Computed optimization of a minibinder against a bacterial peptidyl-prolyl cis-trans isomerase

The target was a bacterial peptidyl-prolyl cis-trans isomerase, an enzyme that speeds the cis-trans isomerization of peptide bonds preceding proline.

Target sequence: MILLSLDLVGLQNRYASKDNAMKKVQAGDHVIIEYEGMLEDDVIVESSSDNGPCEFEVGAGFMPPGFEKALIGMVEGEEKSVILPPAEAFGYKDNKLLHTVRRDVFGKNIEPKPGMVLGMSLENEGKNEKIPALVTAVNGEDVTIDFNHPLAGKTISYKLTLKAINKK

Starting binder, 68 residues: MKKKKYYIYDFKNGKWIELDPNATIEEIKEIVDKLYEEYPGSLFLMVFKEVELENGIIILVAVKVKKQ

Here is the predicted structure of the unmutated complex.
Amino acid sequence: MILLSLDLVGLQNRYASKDNAMKKVQAGDHVIIEYEGMLEDDVIVESSSDNGPCEFEVGAGFMPPGFEKALIGMVEGEEKSVILPPAEAFGYKDNKLLHTVRRDVFGKNIEPKPGMVLGMSLENEGKNEKIPALVTAVNGEDVTIDFNHPLAGKTISYKLTLKAINKK
Amino acid sequence: MKKKKYYIYDFKNGKWIELDPNATIEEIKEIVDKLYEEYPGSLFLMVFKEVELENGIIILVAVKVKKQ
């Protein structure tokens, strides 16, 4: 049973003889990668190290645009570090989603600090659903919160390792 | 005594994930691991805990759940 051939979508390199040694990633390929994404302040925002290697189809939109671009042309075993500006990662911020609230709204239970992510209601949503928001500044009694995606406007550094290339 | 309630938000799909309201932080870590394993590359998750402010307003505060 175990000695039988493997499917094309498997992790195995049963046909990984000479031909696979020269293969480069192209759009449409299924790849297996390890990766770690970090902000400039060394905060890890995404990592495969806890869940094992990630498998997906290149070009299907599962990863940020710059991440998928970095994969094109890689060979098995290659490590690459890339720095993705917002345009190639999670986009830019919309200033309409920046709000200022008074510090005393938080009372004594929470001391707001830049970098905290909170779930709060946005008044203009029409529902009382909580939305993730980032504390970007605290100036005296004024707390600036940002309802943009937490990684919007951020430059993300990715370290990635191509473990395998599988054809469709 | 109030229990801490935890929530998981998926930024890729723009939604909260349904959880047992009594889930412990350790159970949340396991759920996050299973979700990433089951849906690799399809999710961007963040864990929040519930905090009640002195005025009775409920907010969520992000917490770290990395293995260590």
């Amino acid at each position: 049973m175990i000695l039988l051939s493997l499917d094309l979508v498997g992790l195995q390199n049963r046909y990984a003889s000479k031909d696979n040694a020269m293969k480069k990633v192209q759009a449409g390929d299924h790849v297996i990668i390890e990766y770690e994404g970090m902000l400039e302040d060394d905060v890890i925002v995404e990592s495969s190290s806890d869940n094992g290697p990630c498998e997906f189809e290149v070009g299907a939109g599962f990863m940020p645009p710059g991440f998928e671009k970095a994969l094109i042309g890689m060979v098995e075993g290659e490590e690459k570090s890339v720095i993705l500006p917002p345009a190639e990662a999670f986009g830019y911020k919309d200033n309409k989603l920046l709000h200022t609230v008074r510090r005393d709204v938080f009372g004594k239970n929470i001391e707001p600090k830049p970098g905290m992510v909170l779930g709060m209601s946005l008044e203009n949503e029409g529902k009382n659903e909580k939305i993730p928001a980032l504390v970007t500044a605290v100036n005296g009694e004024d707390v600036t919160i940002d309802f943009n995606h937490p990684l919007a406007g951020k430059t993300i550094s990715y370290k990635l390792t191509l473990k395998a290339i599988n054809k469709k | 005594m109030k229990k801490k309630k935890y929530y998981i938000y998926d930024f890729k799909n723009g939604k909260w994930i349904e959880l047992d309201p009594n889930a412990t932080i350790e159970e949340i870590k396991e759920i996050v691991d299973k979700l990433y394993e089951e849906y690799p590359g399809s999710l961007f998750l963040m864990v929040f805990k519930e905090v009640e402010l002195e005025n009775g307003i409920i907010i969520l505060v992000a917490v770290k759940v990395k293995k260590q």

All structures and binding effects described here were computed; none was measured in a laboratory.

The modelled site on the target combined a greasy, partly aromatic surface (Ile33, Tyr35, Phe56, Phe62, Phe67, Phe90, Pro132, Pro150) with two exposed strand segments, Met116 to Gly119 and Lys130 to Pro132, and a polar loop, Gly107 to Ile110. Acidic residues Asp50 and Glu55 lay along one side. In the starting binder, Leu60 and Ala62 paired through their backbones with target Gly119 and Val117. Phe11 and Phe44 covered the region around target His149, while the binder loop at residues 40 to 42 faced target Cys54 and Phe62. Each mutant below was built on the current lead, meaning the best-ranked design up to that point, and was compared with it.

1. The first mutant carried V51H, in the third strand of the binder, and matched the starting design in rank, so the start remained the current lead. Val51 had packed on target Ile110. His51 kept that contact and added packing and hydrogen bonds to Asn109, including one from its side chain to the Asn109 backbone. Contacts from binder Phe11, Tyr36 and Pro40 to target His149, Asn51 and Cys54 disappeared, which may have offset the polar gain.

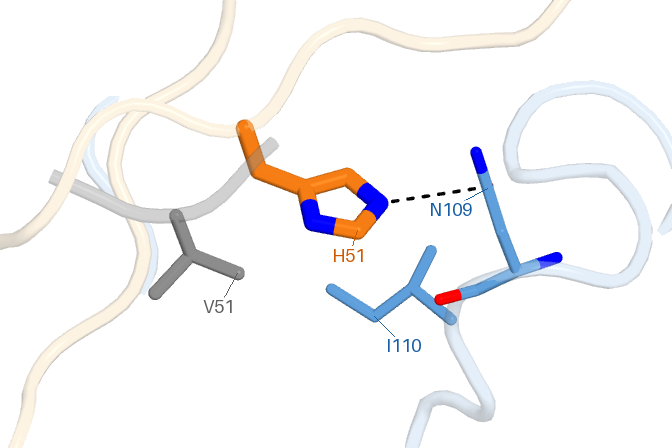
Close-up of V51H, with the old side chain in gray, the new one in orange, and target residues Asn109 and Ile110 in blue. The close-ups each come from a single predicted structure, whose polar contacts are dashed; only those that persist from model to model count as bonds in the text.

2. P40G, in the loop after the helix, and A62K, in the fourth strand, were combined; this mutant ranked far worse, and the lead was kept. Pro40 had packed on target Cys54, and Ala62 had both paired with and packed on Val117. Neither new residue could be placed dependably in the prediction. A long, charged lysine probably suited the space beside Val117 poorly, but the pair did not separate the two effects.

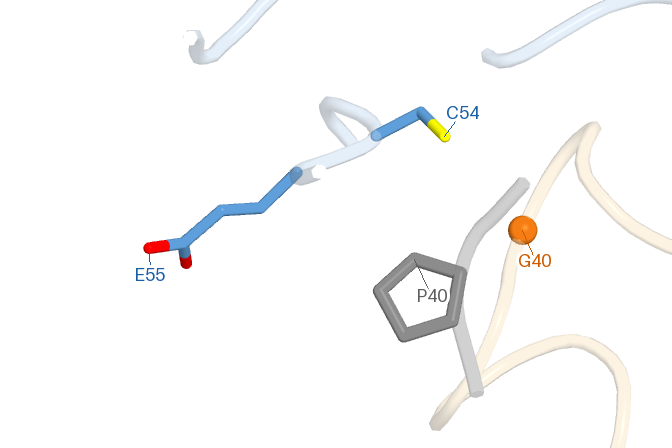
Close-up of P40G, with target residues Cys54 and Glu55.

3. The next mutant joined G41P, in the same loop, to L60Q, in the fourth strand. It was level with the current lead and was not carried forward. Gly41 had made only slight contact with the target, whereas Pro41 packed on Tyr35, Asn51 and Cys54. Gln60 kept the backbone pairing with Gly119 and exchanged Leu60's packing on Gly119 and Lys130 for a hydrogen bond to Lys130. Binder Tyr36 and Phe44 meanwhile lost packing on Asn51 and Phe90, a possible reason for the lack of net gain.

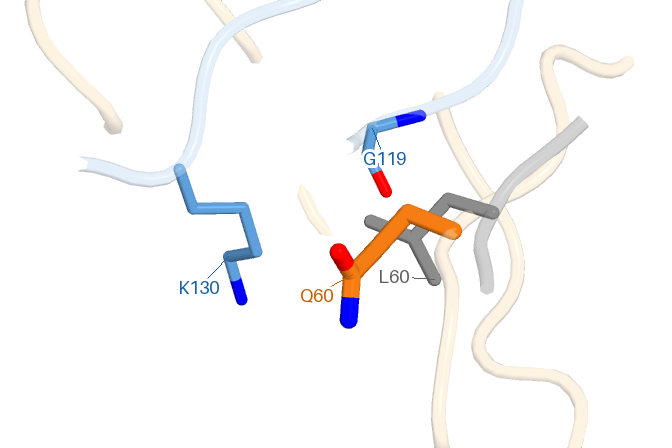
Close-up of L60Q, with target residues Gly119 and Lys130.

4. K12A, in a binder loop, was paired with L60V, and the mutant was far inferior by the score; the lead stood. The Lys12 side chain had hydrogen-bonded to the backbone of target Phe62, something an alanine side chain cannot do. Leu60 had packed on Gly119 and Lys130 as well as pairing with Gly119. With neither replacement reliably positioned, the share of the loss due to each remained unknown.

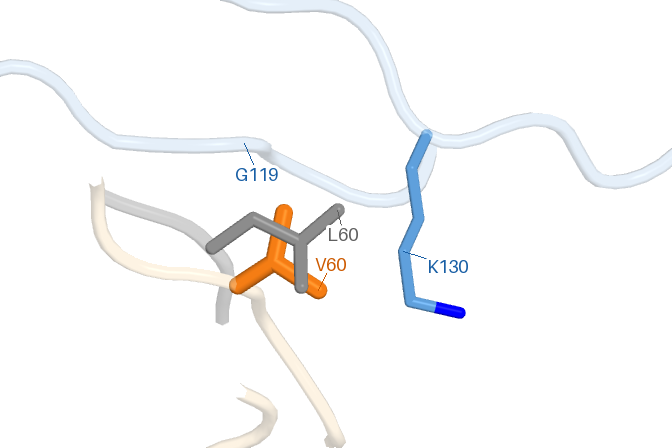
Close-up of L60V, with target residues Gly119 and Lys130.

5. Two neighboring loop changes, F11R and K12Q, made up this mutant, which underperformed the current lead by a wide margin in silico and was dropped. Phe11 had packed on target Pro132, His149 and Pro150, and Lys12 had held the Phe62 backbone. No trustworthy placement emerged for Arg11 or Gln12. Replacing an aromatic ring with a charged side chain on this largely nonpolar patch was a likely cost, though not an isolated one.

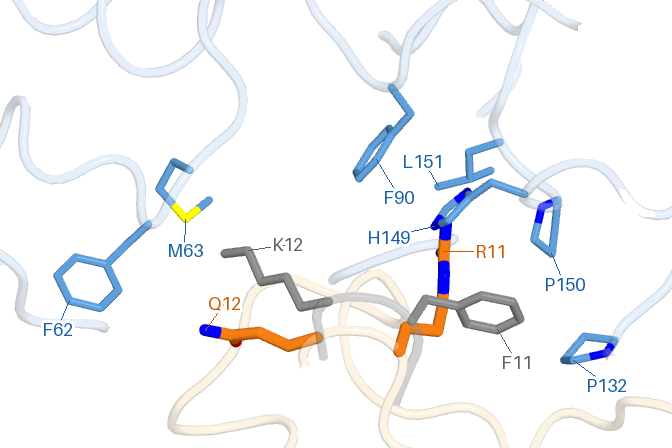
Close-up of F11R and K12Q laid onto the earlier design's pose, with target residues Phe62, Met63, Phe90, Pro132, His149, Pro150 and Leu151.

6. S42G, in the loop, and F44L, at the start of the third strand, were introduced together; the mutant ranked better and became the current lead. Ser42 had packed on target Phe62, while Gly42 only grazed Tyr35. Phe44 had packed on Phe90, His149 and Leu151, of which Leu44 retained only Leu151. The contacts therefore shrank and did not explain the gain. Smaller residues may simply have fitted better here.

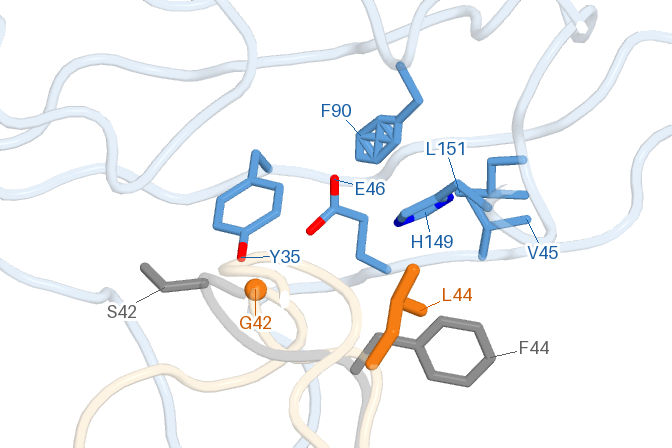
Close-up of F44L and S42G, with the old binder laid onto the new pose and target residues Tyr35, Val45, Glu46, Phe90, His149 and Leu151.

7. This mutant combined E52A, in the third strand, with L60F, in the fourth. It ranked far worse than the current lead, which was retained. Glu52 had made only marginal contact with target Asn109, while Leu60 had paired with Gly119 and packed on Gly119 and Lys130. Neither new side chain had a dependable position. The bulk of phenylalanine was a plausible problem, given how little Glu52 had contributed, but the test left this open.

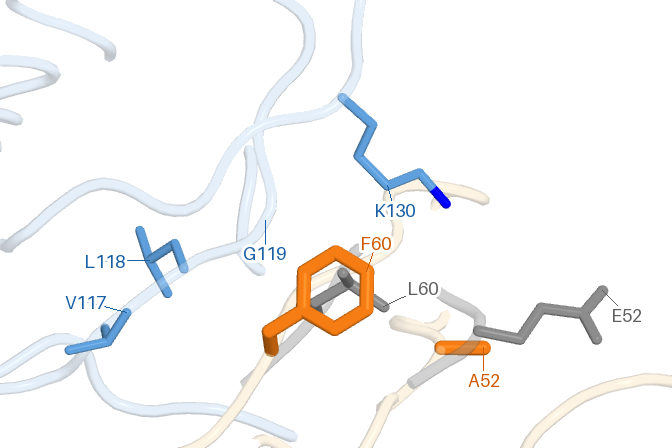
Close-up of L60F and E52A, with target residues Val117, Leu118, Gly119 and Lys130.

8. G41P returned, this time with E54D in the loop after the third strand; the mutant outperformed the current lead in silico and replaced it. Gly41 had lacked a steady contact, but Pro41 packed on target Ile33, Tyr35, Cys54, Phe56 and Phe67. Asp54 kept the packing of Glu54 on Lys108 and added a side-chain hydrogen bond to that residue's backbone. The Gly42 backbone also gained a hydrogen bond to Glu46, and Leu44 moved from Leu151 to Pro150. Nonpolar proline seemed well matched to the greasy pocket, though the gain belonged to the pair.

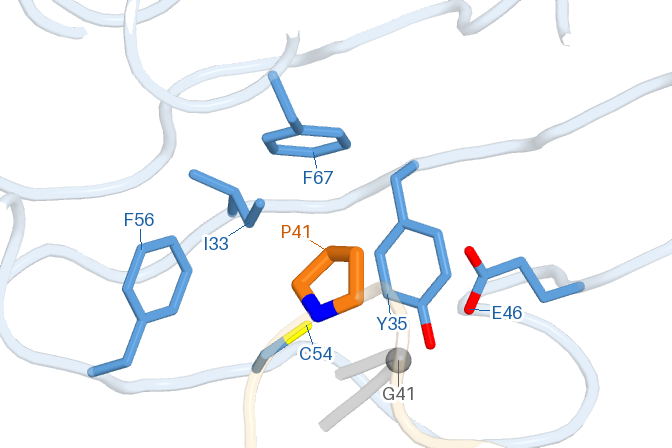
Close-up of G41P, with the old binder laid onto the new pose and target residues Ile33, Tyr35, Glu46, Cys54, Phe56 and Phe67.

9. Y9L, in the first strand, was tested with L60F, and the result was far inferior by the score, leaving the lead in place. Tyr9 had packed on target Pro132, and Leu60 on Gly119 and Lys130. The model gave no firm position for either replacement. Leucine removed an aromatic ring from Pro132, yet this was the second poor pairing to include Phe60, so the blame could not be assigned.

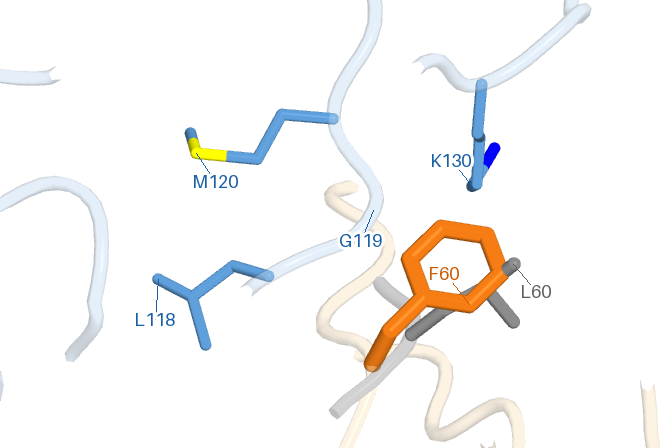
Close-up of L60F laid onto the earlier design's pose, with target residues Leu118, Gly119, Met120 and Lys130.

10. With L53W and D54P, at the end of the third strand and in the loop beyond it, the mutant ranked far below the current lead and was discarded. Leu53 had packed on target Phe106 and Ile110, and the Asp54 side chain had hydrogen-bonded to the Lys108 backbone. Neither new residue was confidently placed. Proline could not replace the acidic group, and tryptophan may have been too large, but the two were not tested apart.

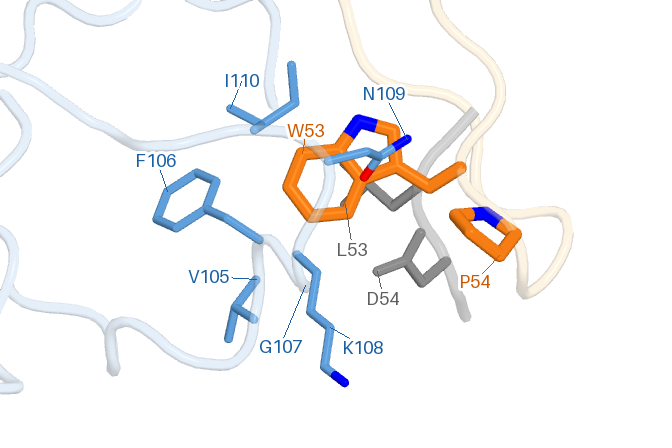
Close-up of L53W and D54P laid onto the earlier design's pose, with target residues Val105, Phe106, Gly107, Lys108, Asn109 and Ile110.

11. A single change, E37R, near the end of the binder's helix, gave a mutant that was superior by the score and became the current lead. Glu37 had hardly met target Asn51. Arg37 packed on Asn51 and formed a backbone-to-backbone hydrogen bond with Glu55. Exchanging a negative charge for a positive one near the acidic Asp50 and Glu55 probably helped, and here no second change clouded the result.

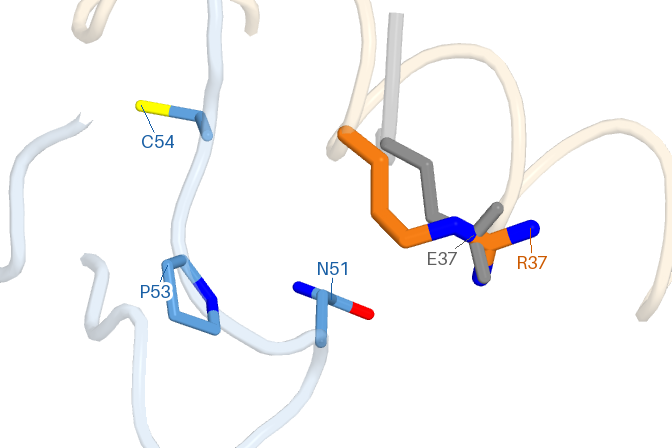
Close-up of E37R, with target residues Asn51, Pro53 and Cys54.

12. P40G was then tried alone, and the mutant ranked on a par with the current lead, which did not change. Pro40 had packed on target Phe56, Phe62 and Met63; Gly40 made only light contact with Tyr35, Glu46, Cys54 and Met63. The lost packing evidently mattered little to the prediction. This hinted that A62K had done more of the damage in the second mutant, although the backgrounds differed.

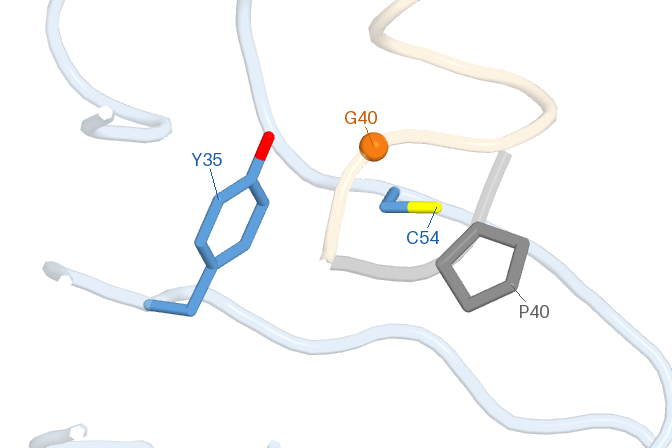
Close-up of P40G, with the old binder laid onto the new pose and target residues Tyr35 and Cys54.

13. Y36Q, in the helix, and D54Q, in the loop, together produced a mutant that ranked worse, so the lead was unchanged. Tyr36 had packed on target Asn51, which Gln36 scarcely reached. Asp54 had packed on Gly107, Lys108 and Asn109 and hydrogen-bonded to the latter two; Gln54 made only faint contact with Lys108 and Asn109. The Arg37 pairing with Glu55 was lost as well. Removing the negative charge beside Lys108 may have contributed.

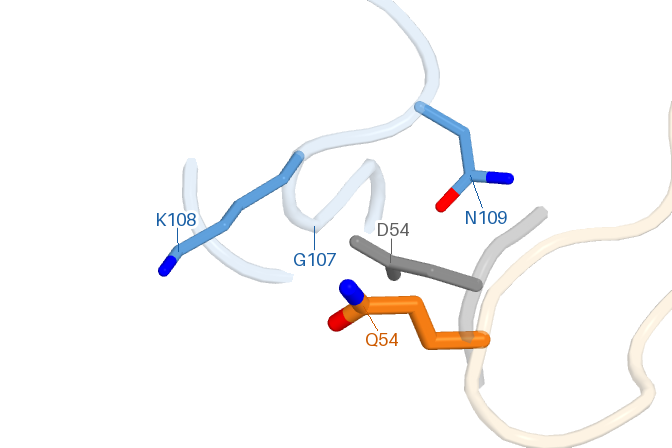
Close-up of D54Q, with target residues Gly107, Lys108 and Asn109.

14. P41N and E52Y were combined next, and the mutant heavily underperformed the current lead in silico; it was not kept. Pro41 had packed on five target residues, and Asn41 held only Cys54. Residue 52 kept its backbone hydrogen bond to Asn109 after the change to tyrosine, and binder Ile59 gained packing on Phe106 and Ile110. Contacts from Tyr36, Arg37 and Pro40 to Asn51, Glu55 and Phe56 vanished. Polar asparagine was probably a poor substitute in the greasy pocket, though E52Y was not excluded as a cause.

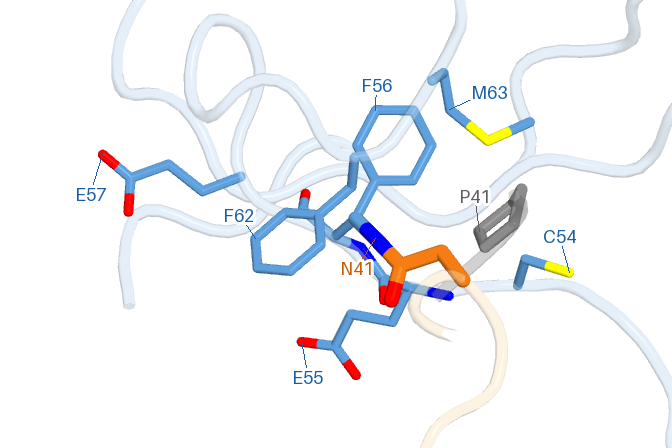
Close-up of P41N, with the old binder laid onto the new pose and target residues Cys54, Glu55, Phe56, Glu57, Phe62 and Met63.

15. Y39S, in the loop after the helix, accompanied L60Q, and this mutant ranked better, taking over as the current lead. Ser39 touched target Cys54, Glu55 and Phe56 as lightly as Tyr39 had. Gln60 preserved the backbone pairing with Gly119 but gave up packing on Lys130. Elsewhere, binder Trp16 gained packing on Gly119, and Arg37 on Gly52. These modest shifts did not clearly account for the improvement, nor did they show which change produced it.

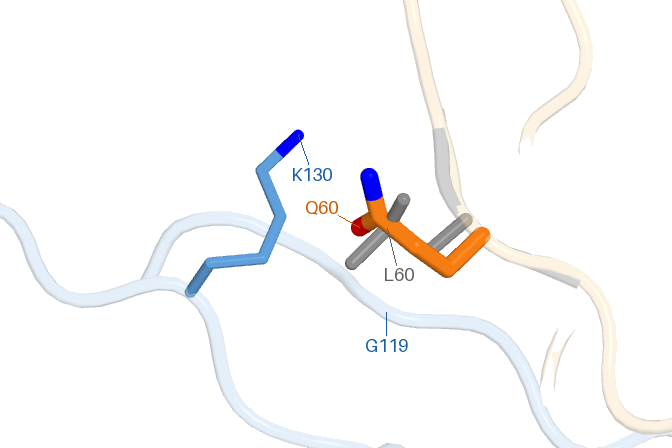
Close-up of L60Q, with target residues Gly119 and Lys130.

16. M46Y, in the third strand, was examined alone; the mutant was equivalent to the current lead, which stayed in place. Met46 had packed on target Val117. Tyr46 did the same and also reached Pro150. The extra aromatic contact brought no predicted benefit, and the contacts did not show why.

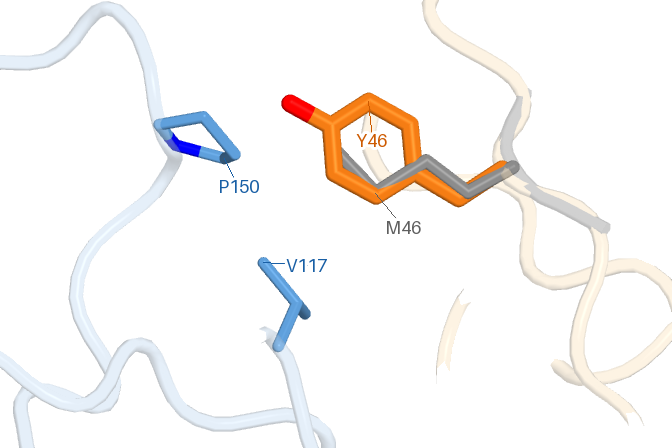
Close-up of M46Y, with target residues Val117 and Pro150.

17. Another mutant paired E38K, in the helix, with P41T, in the loop, and was far inferior by the score, so the lead was retained. Glu38 had lightly touched target Glu55, and Lys38 found no steady contact. Pro41 had packed on Ile33, Tyr35, Cys54, Phe56 and Phe67, whereas Thr41 only skimmed Phe62 and Met63. Asp54 also lost its packing on Gly107. The loss of proline's nonpolar packing was the likelier cause, but E38K remained a possible contributor.

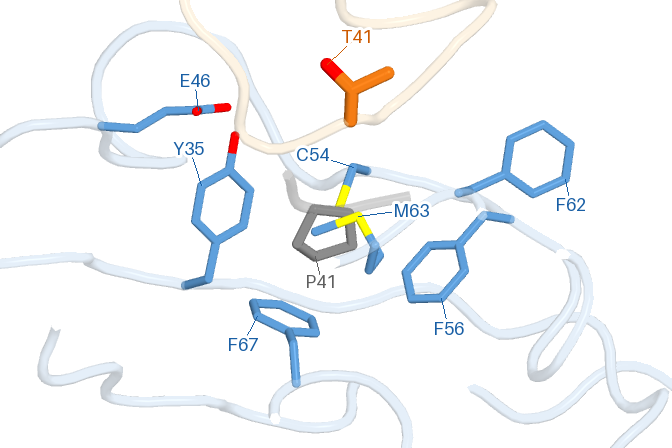
Close-up of P41T, with target residues Tyr35, Glu46, Cys54, Phe56, Phe62, Met63 and Phe67.

The best design overall was therefore the fifteenth mutant, which ranked far better than the start. It carried E37R, Y39S, G41P, S42G, F44L, E54D and L60Q.

Final binder: MKKKKYYIYDFKNGKWIELDPNATIEEIKEIVDKLYRESPPGLLLMVFKEVELDNGIIIQVAVKVKKQ

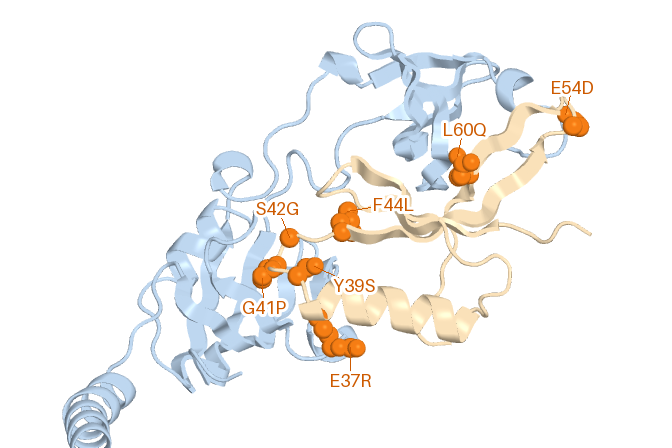
The whole final complex, with the target in pale blue, the binder in pale orange, and the side chains that differ from the start as orange spheres.

Taken together, the predictions favored a binder that filled the target's greasy pocket, answered its charges and kept its strand pairing. The clearest single lesson was at position 37, where arginine near the target's acidic Asp50 and Glu55 improved the rank on its own. At position 41, proline packed among Ile33, Tyr35, Cys54, Phe56 and Phe67. It was neutral in one pairing and part of a gain in another, while asparagine and threonine appeared only in much poorer mutants. A compact, nonpolar residue was thus favored there, with some doubt because every test included a second change.

Position 54 appeared to want a short acidic side chain near Lys108 and Asn109; proline and glutamine both came with losses. At position 60, the backbone pairing with Gly119 mattered more visibly than side-chain packing. Glutamine was accepted twice, whereas valine and phenylalanine occurred only in pairs that ranked far worse. Glycine at 42 and leucine at 44 arrived together in a better design, so their separate values were unknown.

The predictions also advised caution with Tyr9, Phe11, Lys12, Leu53 and Ala62, which contacted Pro132, the His149 region, the Phe62 backbone, Phe106 and Val117 respectively. Every change at these positions accompanied a large loss, but never alone. Positions 40, 46 and 51 were more forgiving: glycine, tyrosine and histidine, each tested singly, left the rank about the same. The main things to avoid were polar replacements in the greasy pocket, a charge in place of Phe11, and bulk or charge along the paired strand. Added contacts alone were an unreliable guide, since some mutants gained them without ranking better.